# Mutating an antibody Fv against Ribonuclease R

The target is Ribonuclease R from Gammaproteobacteria, possibly a single domain of it: MSKDPFQEREAEKYENPIPSREFILAHLEKREKPASREELAAEMNIQGDEQLEALRRRLRAMERDGQLVFTRRQCYVLPERLDLLAR

The starting antibody Fv is: VH: EVQLVESGGGLVQPGGSLRLSCAASGFSIFAHHMSWVRQAPGKGLEWVASIRIYTLKIDYADSVKGRFTISADTSKNTAYLQMNSLRAEDTAVYYCARLLSKEGIFLLWGQGTLVTVSS VL: DIQMTQSPSSLSASVGDRVTITCRASQDITKYLAWYQQKPGKAPKLLIYSASSLLSGVPSRFSGSGSGTDFTLTISSLQPEDFATYYCQQSLSYPLTFGQGTKVEIK

The two are predicted to dock like this:
């Protein structure tokens, strides 16, 4: 199982840390297909009400920052995956 | 609009150093792979270096290993190429390009910046 | 390292001609091959990726074929804007490598 190389940074900021933005992006790259928030939580073993809400907030912040794309099918995808779609 | 703009090229003597910048707009470099590709005058294209920012995976061409360093500053949305121990054969237009990682192709290119290494 | 060899190095053609450019890889790259067009003073522009996939917005007169080690770019009816230099690039592995280019000139 892959380790989040930024786990210590996250643990310094949060009592119950979830995977970093970097780890989430690396996970989506390896996965290749769009993933829902629920799929990301299951695949990254994120449980607990606080941690699931933290994931929701992080994904939303990443979308606002242009680091993720949220699709009409309520899935997240790397922005580069849209580069070859009909233009 | 999405674009890349290179800067920092110029004339330098052999053994000298230059730092190239690649300012990105319209997208976040944090979620992308940034690369440098060069072209000597009248010659073909040569890939130089790439960085995948969110994993810090860095790759260099053998011709530049140990002399060039690729880096990025996500707060400035800018990638860099630090070029040390420059040689005449490093003379080229240097393009910044965004690598589409799975396909290994360059969709987005800057306009290039000229580096001339001459006595 | 994977070496890419283009043929011919240059060619002269007239508007309306069918133009064929070949690219040979030094080892099997399956379909990890791209074609670029470059005009003087400009950055390269992607035309084709994965050997045969035409990028959106590229005219349908451009086509790519091949797999393994031998690849072809074809322009079915050359237009005035197609006079340029064309490069193939393998995308299988680092170092990413380009062919030496094929210059297409007006006759």
């Amino acid at each position: 199982m892959s380790k989040d190389p930024f786990q210590e940074r996250e643990a310094e900021k949060y009592e119950n840390p979830i995977p970093s933005r970097e780890f989430i992006l690396a996970h989506l790259e390896k996965r290749e297909k769009p993933a829902s928030r629920e799929e990301l939580a299951a695949e990254m073993n994120i449980q607990g009400d606080e941690q699931l809400e933290a994931l929701r907030r992080r994904l939303r912040a990443m979308e606002r920052d242009g680091q993720l794309v949220f699709t009409r099918r309520q899935c997240y995808v790397l922005p580069e995956r849209l580069d070859l779609l009909a233009r | 609009e999405v674009q890349l703009v290179e800067s920092g090229g110029g004339l330098v003597q052999p053994g000298g150093s230059l730092r190239l910048s690649c300012a990105a707009s319209g997208f976040s470099i944090f979620a992308h792979h940034m690369s440098w590709v060069r072209q000597a005058p009248g010659k073909g294209l040569e890939w130089v270096a790439s960085i995948r920012i969110y994993t810090l995976k860095i790759d260099y061409a053998d011709s530049v290993k140990g002399r060039f360093t690729i880096s990025a500053d996500t707060s400035k949305n800018t990638a860099y190429l630090q070029m040390n121990s420059l040689r005449a054969e490093d003379t080229a237009v240097y393009y910044c390009a965004r690598l589409l990682s799975k396909e290994g192709i360059f969709l987005l290119w800057g306009q290039g910046t000229l580096v001339t290494v001459s006595s | 390292d994977i070496q890419m060899t283009q043929s011919p190095s240059s060619l002269s053609a007239s508007v309306g001609d069918r133009v064929t450019i070949t690219c040979r890889a030094s080892q099997d790259i399956t379909k990890y091959l791209a074609w670029y067009q470059q005009k003087p003073g400009k950055a390269p522009k992607l035309l084709i990726y994965s050997a045969s996939s035409l990028l959106s917005g590229v005219p349908s007169r451009f086509s790519g074929s091949g797999s393994g080690t031998d690849f072809t770019l074809t322009i079915s009816s050359l237009q005035p804007e197609d006079f340029a230099t064309y490069y193939c690039q393998q995308s299988l592995s680092y170092p990413l490598t380009f062919g030496q280019g094929t210059k297409v000139e007006i006759k």

The site combines helical residues (Arg21, Glu22, Leu25, Ala26, Glu29, Asp65, Pro79, Glu80 and Asp83) with loop residues (Phe6, Gly66, Gln67, Leu78, Leu84, Ala86 and Arg87). Antibody residues carry the prefix H: or L: for the heavy or light chain and are numbered sequentially along each, while unprefixed residues belong to the target.

Each step mutates the parent sequence, the best design so far, and is compared with it. All structures and binding changes are computed, with nothing measured at the bench.

## Step 1: H:L99H + H:L100F + H:I105T

This triple mutation in CDR-H3 is predicted to be very harmful. In the parent, H:Leu100 rests against Glu80, Asp83 and Leu84, whereas H:Leu99 only grazes Glu80 and H:Ile105 only grazes Leu84. The variant cannot be placed reliably on the target. Replacing three aliphatic side chains may disturb the loop's shape, but their effects cannot be separated.

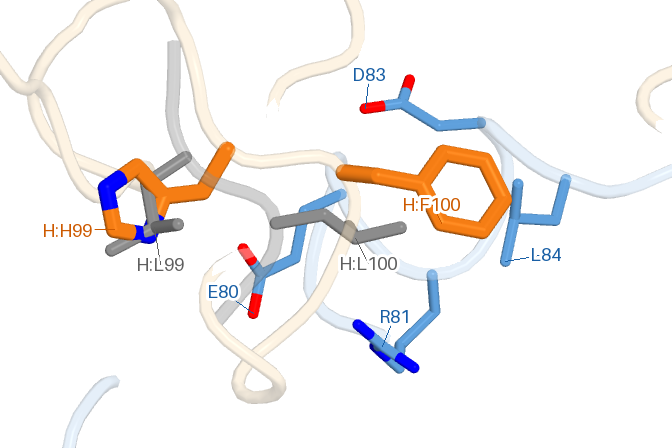
H:L100F and H:L99H are overlaid on the parent's pose near Glu80, Arg81, Asp83 and Leu84, with old side chains gray, new ones orange and target residues blue. Dashes in these pictures mark polar contacts in a single prediction; the discussion ignores those that don't recur across predictions.

## Step 2: H:L107D

H:L107D is also predicted to be very harmful. The CDR-H3 leucine packs against Asp83, and aspartate puts a second negative charge there, which probably repels it. Elsewhere, H:His32 loses Pro79, and H:Lys102 comes up against the similarly charged Arg81.

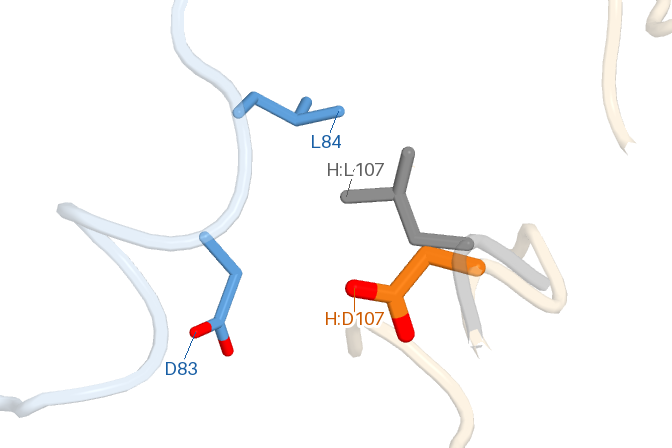
H:L107D is shown with Asp83 and Leu84.

## Step 3: H:F30D

The prediction for H:F30D is severe harm. H:Phe30, in CDR-H1, lies against Arg21, Glu22, Leu25 and Gln67, and with aspartate no dependable binding pose emerges. A short, charged side chain is presumably a poor cover for Leu25 and the hydrocarbon portions of its neighbours. The starting design remains the parent.

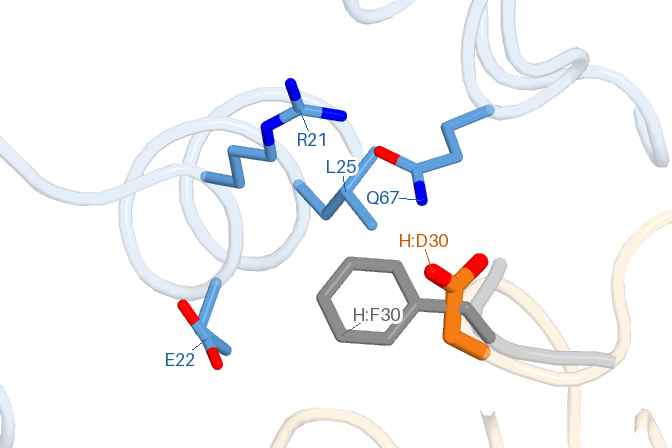
H:F30D is superimposed on the parent's pose beside Arg21, Glu22, Leu25 and Gln67.

## Step 4: H:R52K

H:R52K is predicted to be helpful and enters the parent sequence. The CDR-H2 arginine both packs against Glu29 and forms a salt bridge with it, and lysine keeps the bridge. Either positive side chain complements the glutamate, and the contacts do not explain the preference for lysine.

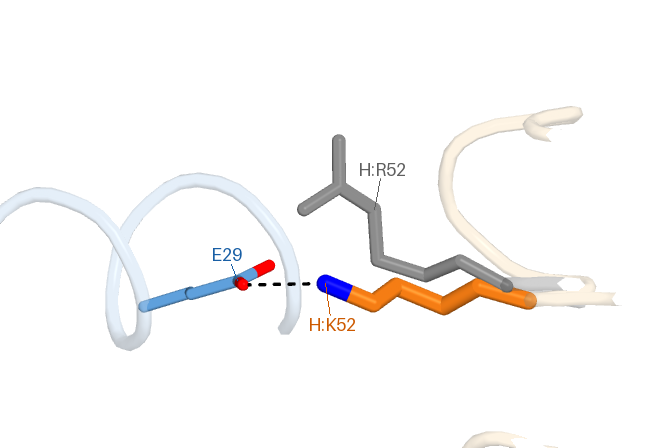
H:R52K is shown beside Glu29.

## Step 5: H:F30L + H:H32R + H:L100D

Together, these mutations are predicted to be helpful, and all three are carried forward. H:Leu30 keeps the same partners as the phenylalanine, suggesting that an aromatic ring is unnecessary. In CDR-H1, H:Arg32 retains the histidine's packing on Pro79 and Glu80 and adds a salt bridge to Asp83. H:Asp100 looks less suitable, since it gives up the packing on Asp83 and Leu84 and brings negative charge near Glu80 and Asp83.

Nearby, H:Ser28 gains a hydrogen bond to Gln67 and H:Ala31 reaches Leu25, while H:Glu103 loses Leu84 and its salt bridge with Arg81. The new bridge to Asp83 may help offset these costs, although no single mutation can be credited.

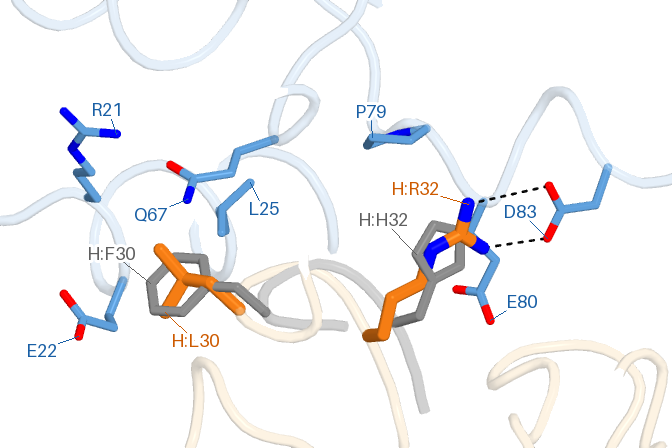
H:F30L and H:H32R appear with Arg21, Glu22, Leu25, Gln67, Pro79, Glu80 and Asp83.

## Step 6: H:R32Y + H:L56G + H:D100L

This combination is predicted to be very harmful. H:Tyr32 still lies against Pro79 and Glu80 but has no charge to pair with Asp83. In CDR-H2, glycine removes the side chain with which H:Leu56 touches Phe6. H:Leu100 recovers its original packing, and H:Lys102 gains a salt bridge to Glu32, yet the losses apparently outweigh these gains.

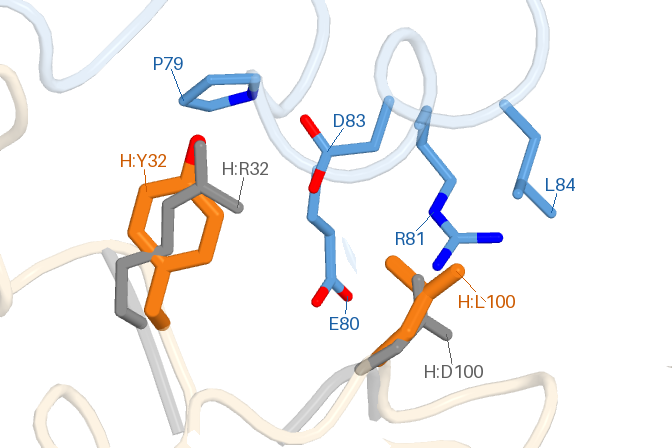
H:D100L and H:R32Y are drawn with Pro79, Glu80, Arg81, Asp83 and Leu84.

## Step 7: H:A31L + L:L55F

The pair is predicted to be severely harmful. H:Ala31, in CDR-H1, sits against Leu25, Gln67 and Pro79, while L:Leu55, in CDR-L2, only brushes Leu84. Both mutations add bulk, and the variant finds no convincing pose. Crowding at H:31 is plausible, but the light-chain mutation could also be responsible.

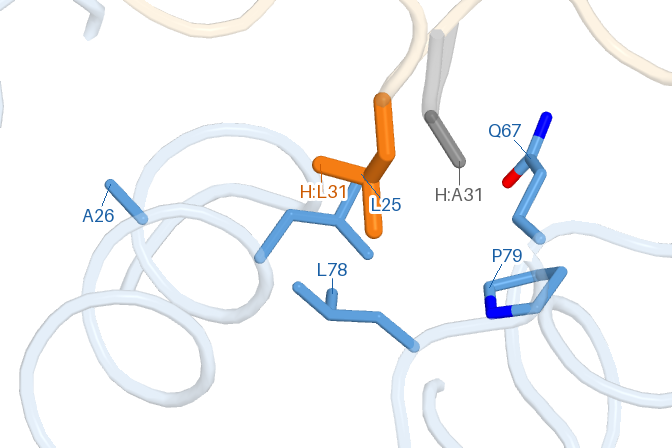
H:A31L is laid over the parent's pose among Leu25, Ala26, Gln67, Leu78 and Pro79.

## Step 8: H:A31S

H:A31S is predicted to be harmless but brings no gain, so alanine stays. Serine keeps the contacts with Leu25 and Gln67 and loses that with Pro79. The position seems to accept a small side chain even when it is polar.

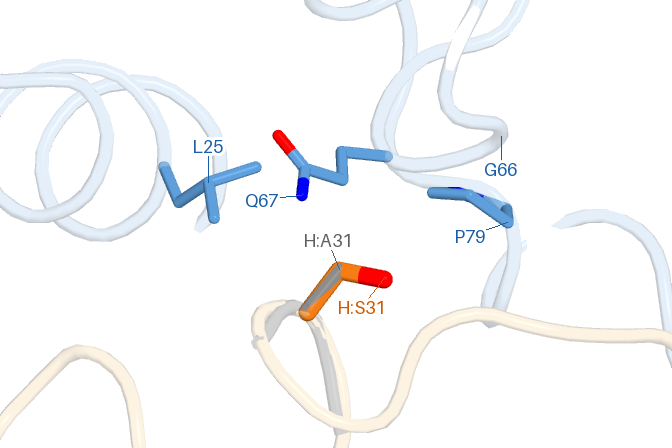
H:A31S is shown with Leu25, Gly66, Gln67 and Pro79.

## Step 9: H:R32Y + L:K31N + L:L92Y

Considerable harm is predicted for this set. H:Tyr32 offers Asp83 a hydrogen bond in place of the salt bridge. The light-chain positions, in CDR-L1 and CDR-L3, make no consistent target contact before or after mutation. The pose shifts, separating H:Ala31 from Leu25, H:Asp100 from Glu80 and H:Ile105 from Leu84. Both variants with H:R32Y thus fare poorly, which points to the value of the arginine without isolating it.

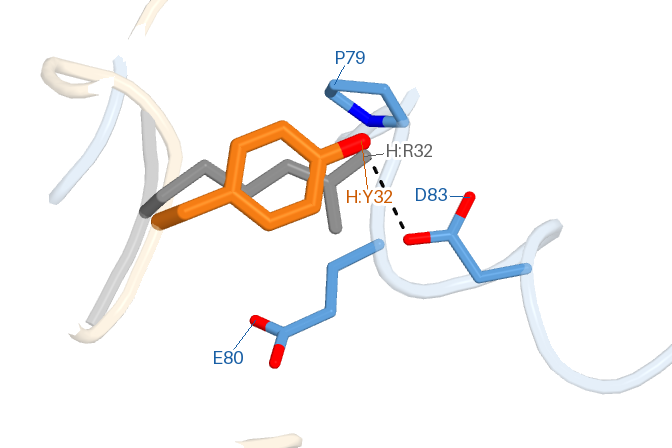
H:R32Y is shown beside Pro79, Glu80 and Asp83.

## Step 10: H:A31P + H:D100H

These two mutations are predicted to be helpful and join the parent sequence. Proline keeps the alanine's contacts with Leu25, Gln67 and Pro79, and its compact ring may stiffen CDR-H1. Histidine removes the negative charge beside Glu80 and Asp83 and restores packing on Asp83 and Leu84.

H:Glu103 also regains Leu84. At Glu80, H:Lys102 gains a backbone hydrogen bond, while H:Ser101 loses its side-chain bond and H:Arg32 its packing. Relief of repulsion is a reasonable explanation for the improvement, though proline may contribute.

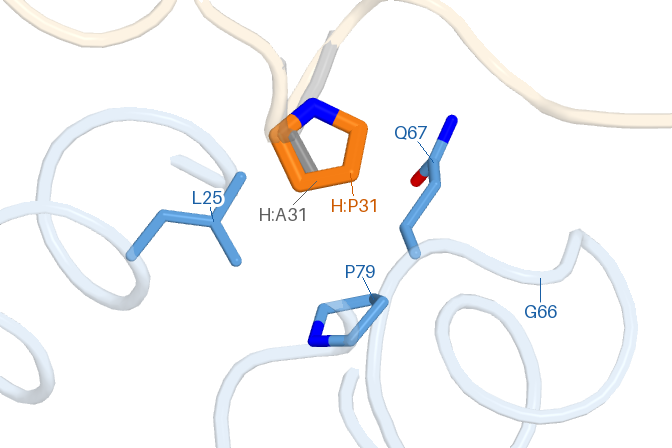
H:A31P is drawn with Leu25, Gly66, Gln67 and Pro79.

## Step 11: H:L56T

The predicted effect of H:L56T is neutral, and leucine is retained. The shorter threonine scarcely reaches Phe6, against which leucine packs, so this hydrophobic contact appears to contribute little.

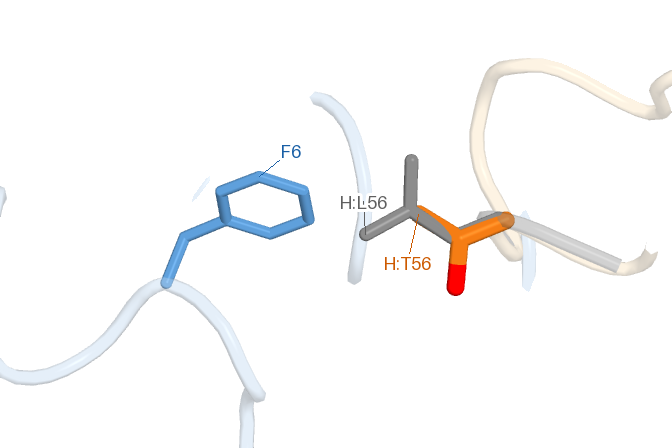
H:L56T is shown next to Phe6.

## Step 12: H:Y54F

H:Y54F is predicted to be harmless, without displacing the parent. In CDR-H2, phenylalanine covers Glu22, Leu25, Ala26 and Glu29 as tyrosine does, but lacks the hydroxyl that bonds to Glu29. That hydrogen bond therefore seems dispensable while the ring packing remains.

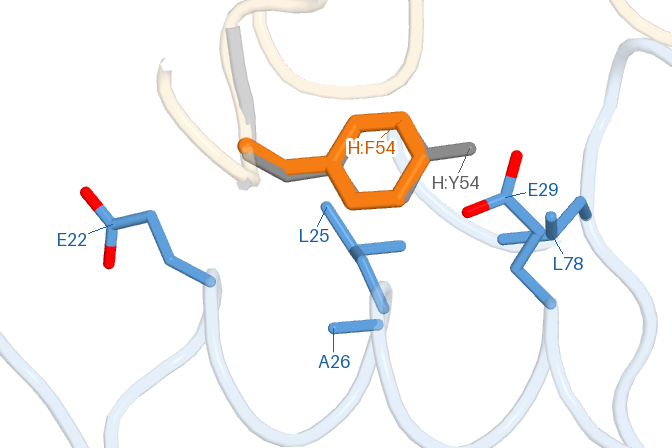
H:Y54F appears with Glu22, Leu25, Ala26, Glu29 and Leu78.

## Step 13: H:R98K

Predicted binding is essentially unchanged by H:R98K, so arginine stays. Lysine preserves this CDR-H3 position's salt bridge with Asp83, although H:Leu107 loses contact with Leu84. Either positive side chain appears to serve.

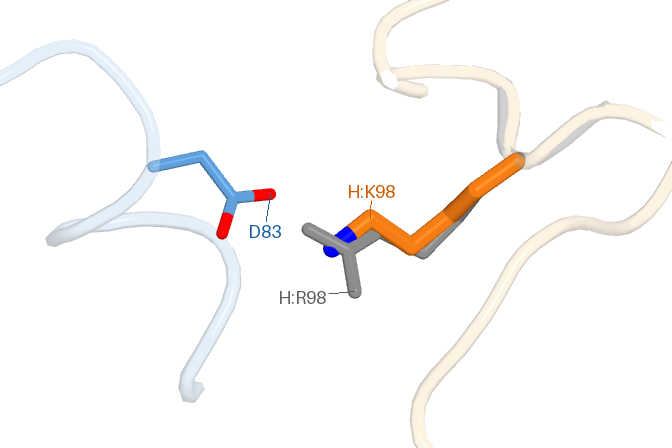
H:R98K is shown beside Asp83.

## Step 14: H:R32K + H:H33Y + H:H100Q

This set is predicted to be very harmful. In the parent, H:Arg32 engages Pro79 and Asp83, H:His100 packs against Glu80, Asp83 and Leu84, and H:His33, in CDR-H1, has no stable target contact. No trustworthy pose is found for the variant, leaving the cause unresolved. Keeping a positive charge at H:32 is evidently not enough to preserve the modelled complex through these changes.

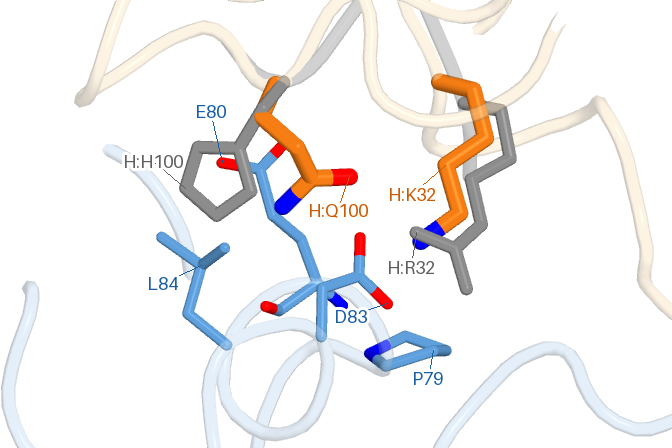
H:H100Q and H:R32K are overlaid on the parent's pose near Pro79, Glu80, Asp83 and Leu84.

## Step 15: H:Y54D + L:S56A

The pair is predicted to be harmful and is not adopted. H:Asp54 still touches Leu25 and Glu29 but loses Glu22 and Ala26, and it replaces the hydrogen bond to Glu29 with an encounter between like charges. In CDR-L2, L:Ser56 packs against Ala86 and Arg87 and bonds to the Arg87 backbone, whereas alanine merely grazes Ala86. H:Leu30 also loses Arg21, and H:Lys52 its packing on Glu29, though H:Thr55 reaches Ala26. Either mutation could account for the decline.

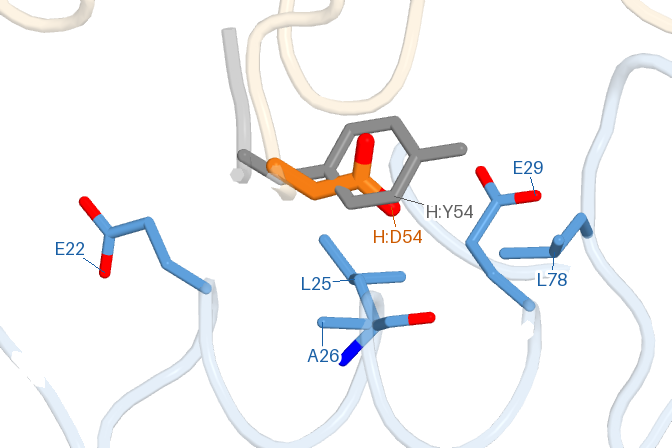
H:Y54D is drawn with Glu22, Leu25, Ala26, Glu29 and Leu78.

## The resulting design and what the target favors

The best design comes from step 10 and carries H:F30L + H:A31P + H:H32R + H:R52K + H:L100H. Its interface is modelled with confidence, and it is predicted to bind far better than the starting Fv.

Its sequence is: VH: EVQLVESGGGLVQPGGSLRLSCAASGFSILPRHMSWVRQAPGKGLEWVASIKIYTLKIDYADSVKGRFTISADTSKNTAYLQMNSLRAEDTAVYYCARLHSKEGIFLLWGQGTLVTVSS VL: DIQMTQSPSSLSASVGDRVTITCRASQDITKYLAWYQQKPGKAPKLLIYSASSLLSGVPSRFSGSGSGTDFTLTISSLQPEDFATYYCQQSLSYPLTFGQGTKVEIK

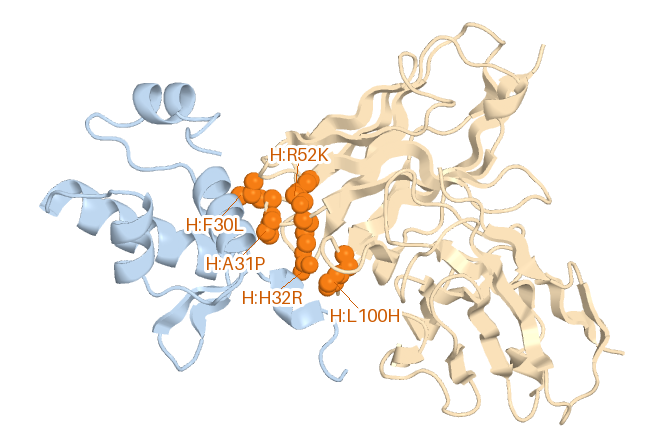
The final complex is shown with the target pale blue, the antibody pale orange and side chains that differ from the start as orange spheres.

Around Leu25, the predictions favor a hydrophobic side chain at H:30, a compact one at H:31 and an aromatic ring at H:54, with or without a hydroxyl. They favor positive charge facing the target's carboxylates: lysine at H:52 for Glu29, and arginine at H:32 and either arginine or lysine at H:98 for Asp83. Along Glu80, Asp83 and Leu84, the best design packs histidine at H:100 and leucine at H:107. The Phe6 contact at H:56 appears less demanding.

The clearest mutations to avoid are aspartate at H:30 and H:107, each predicted to be very harmful alone. Aspartate at H:54, leucine at H:31, tyrosine at H:32 and loss of L:Ser56 also warrant caution, although the evidence against them comes only from combinations.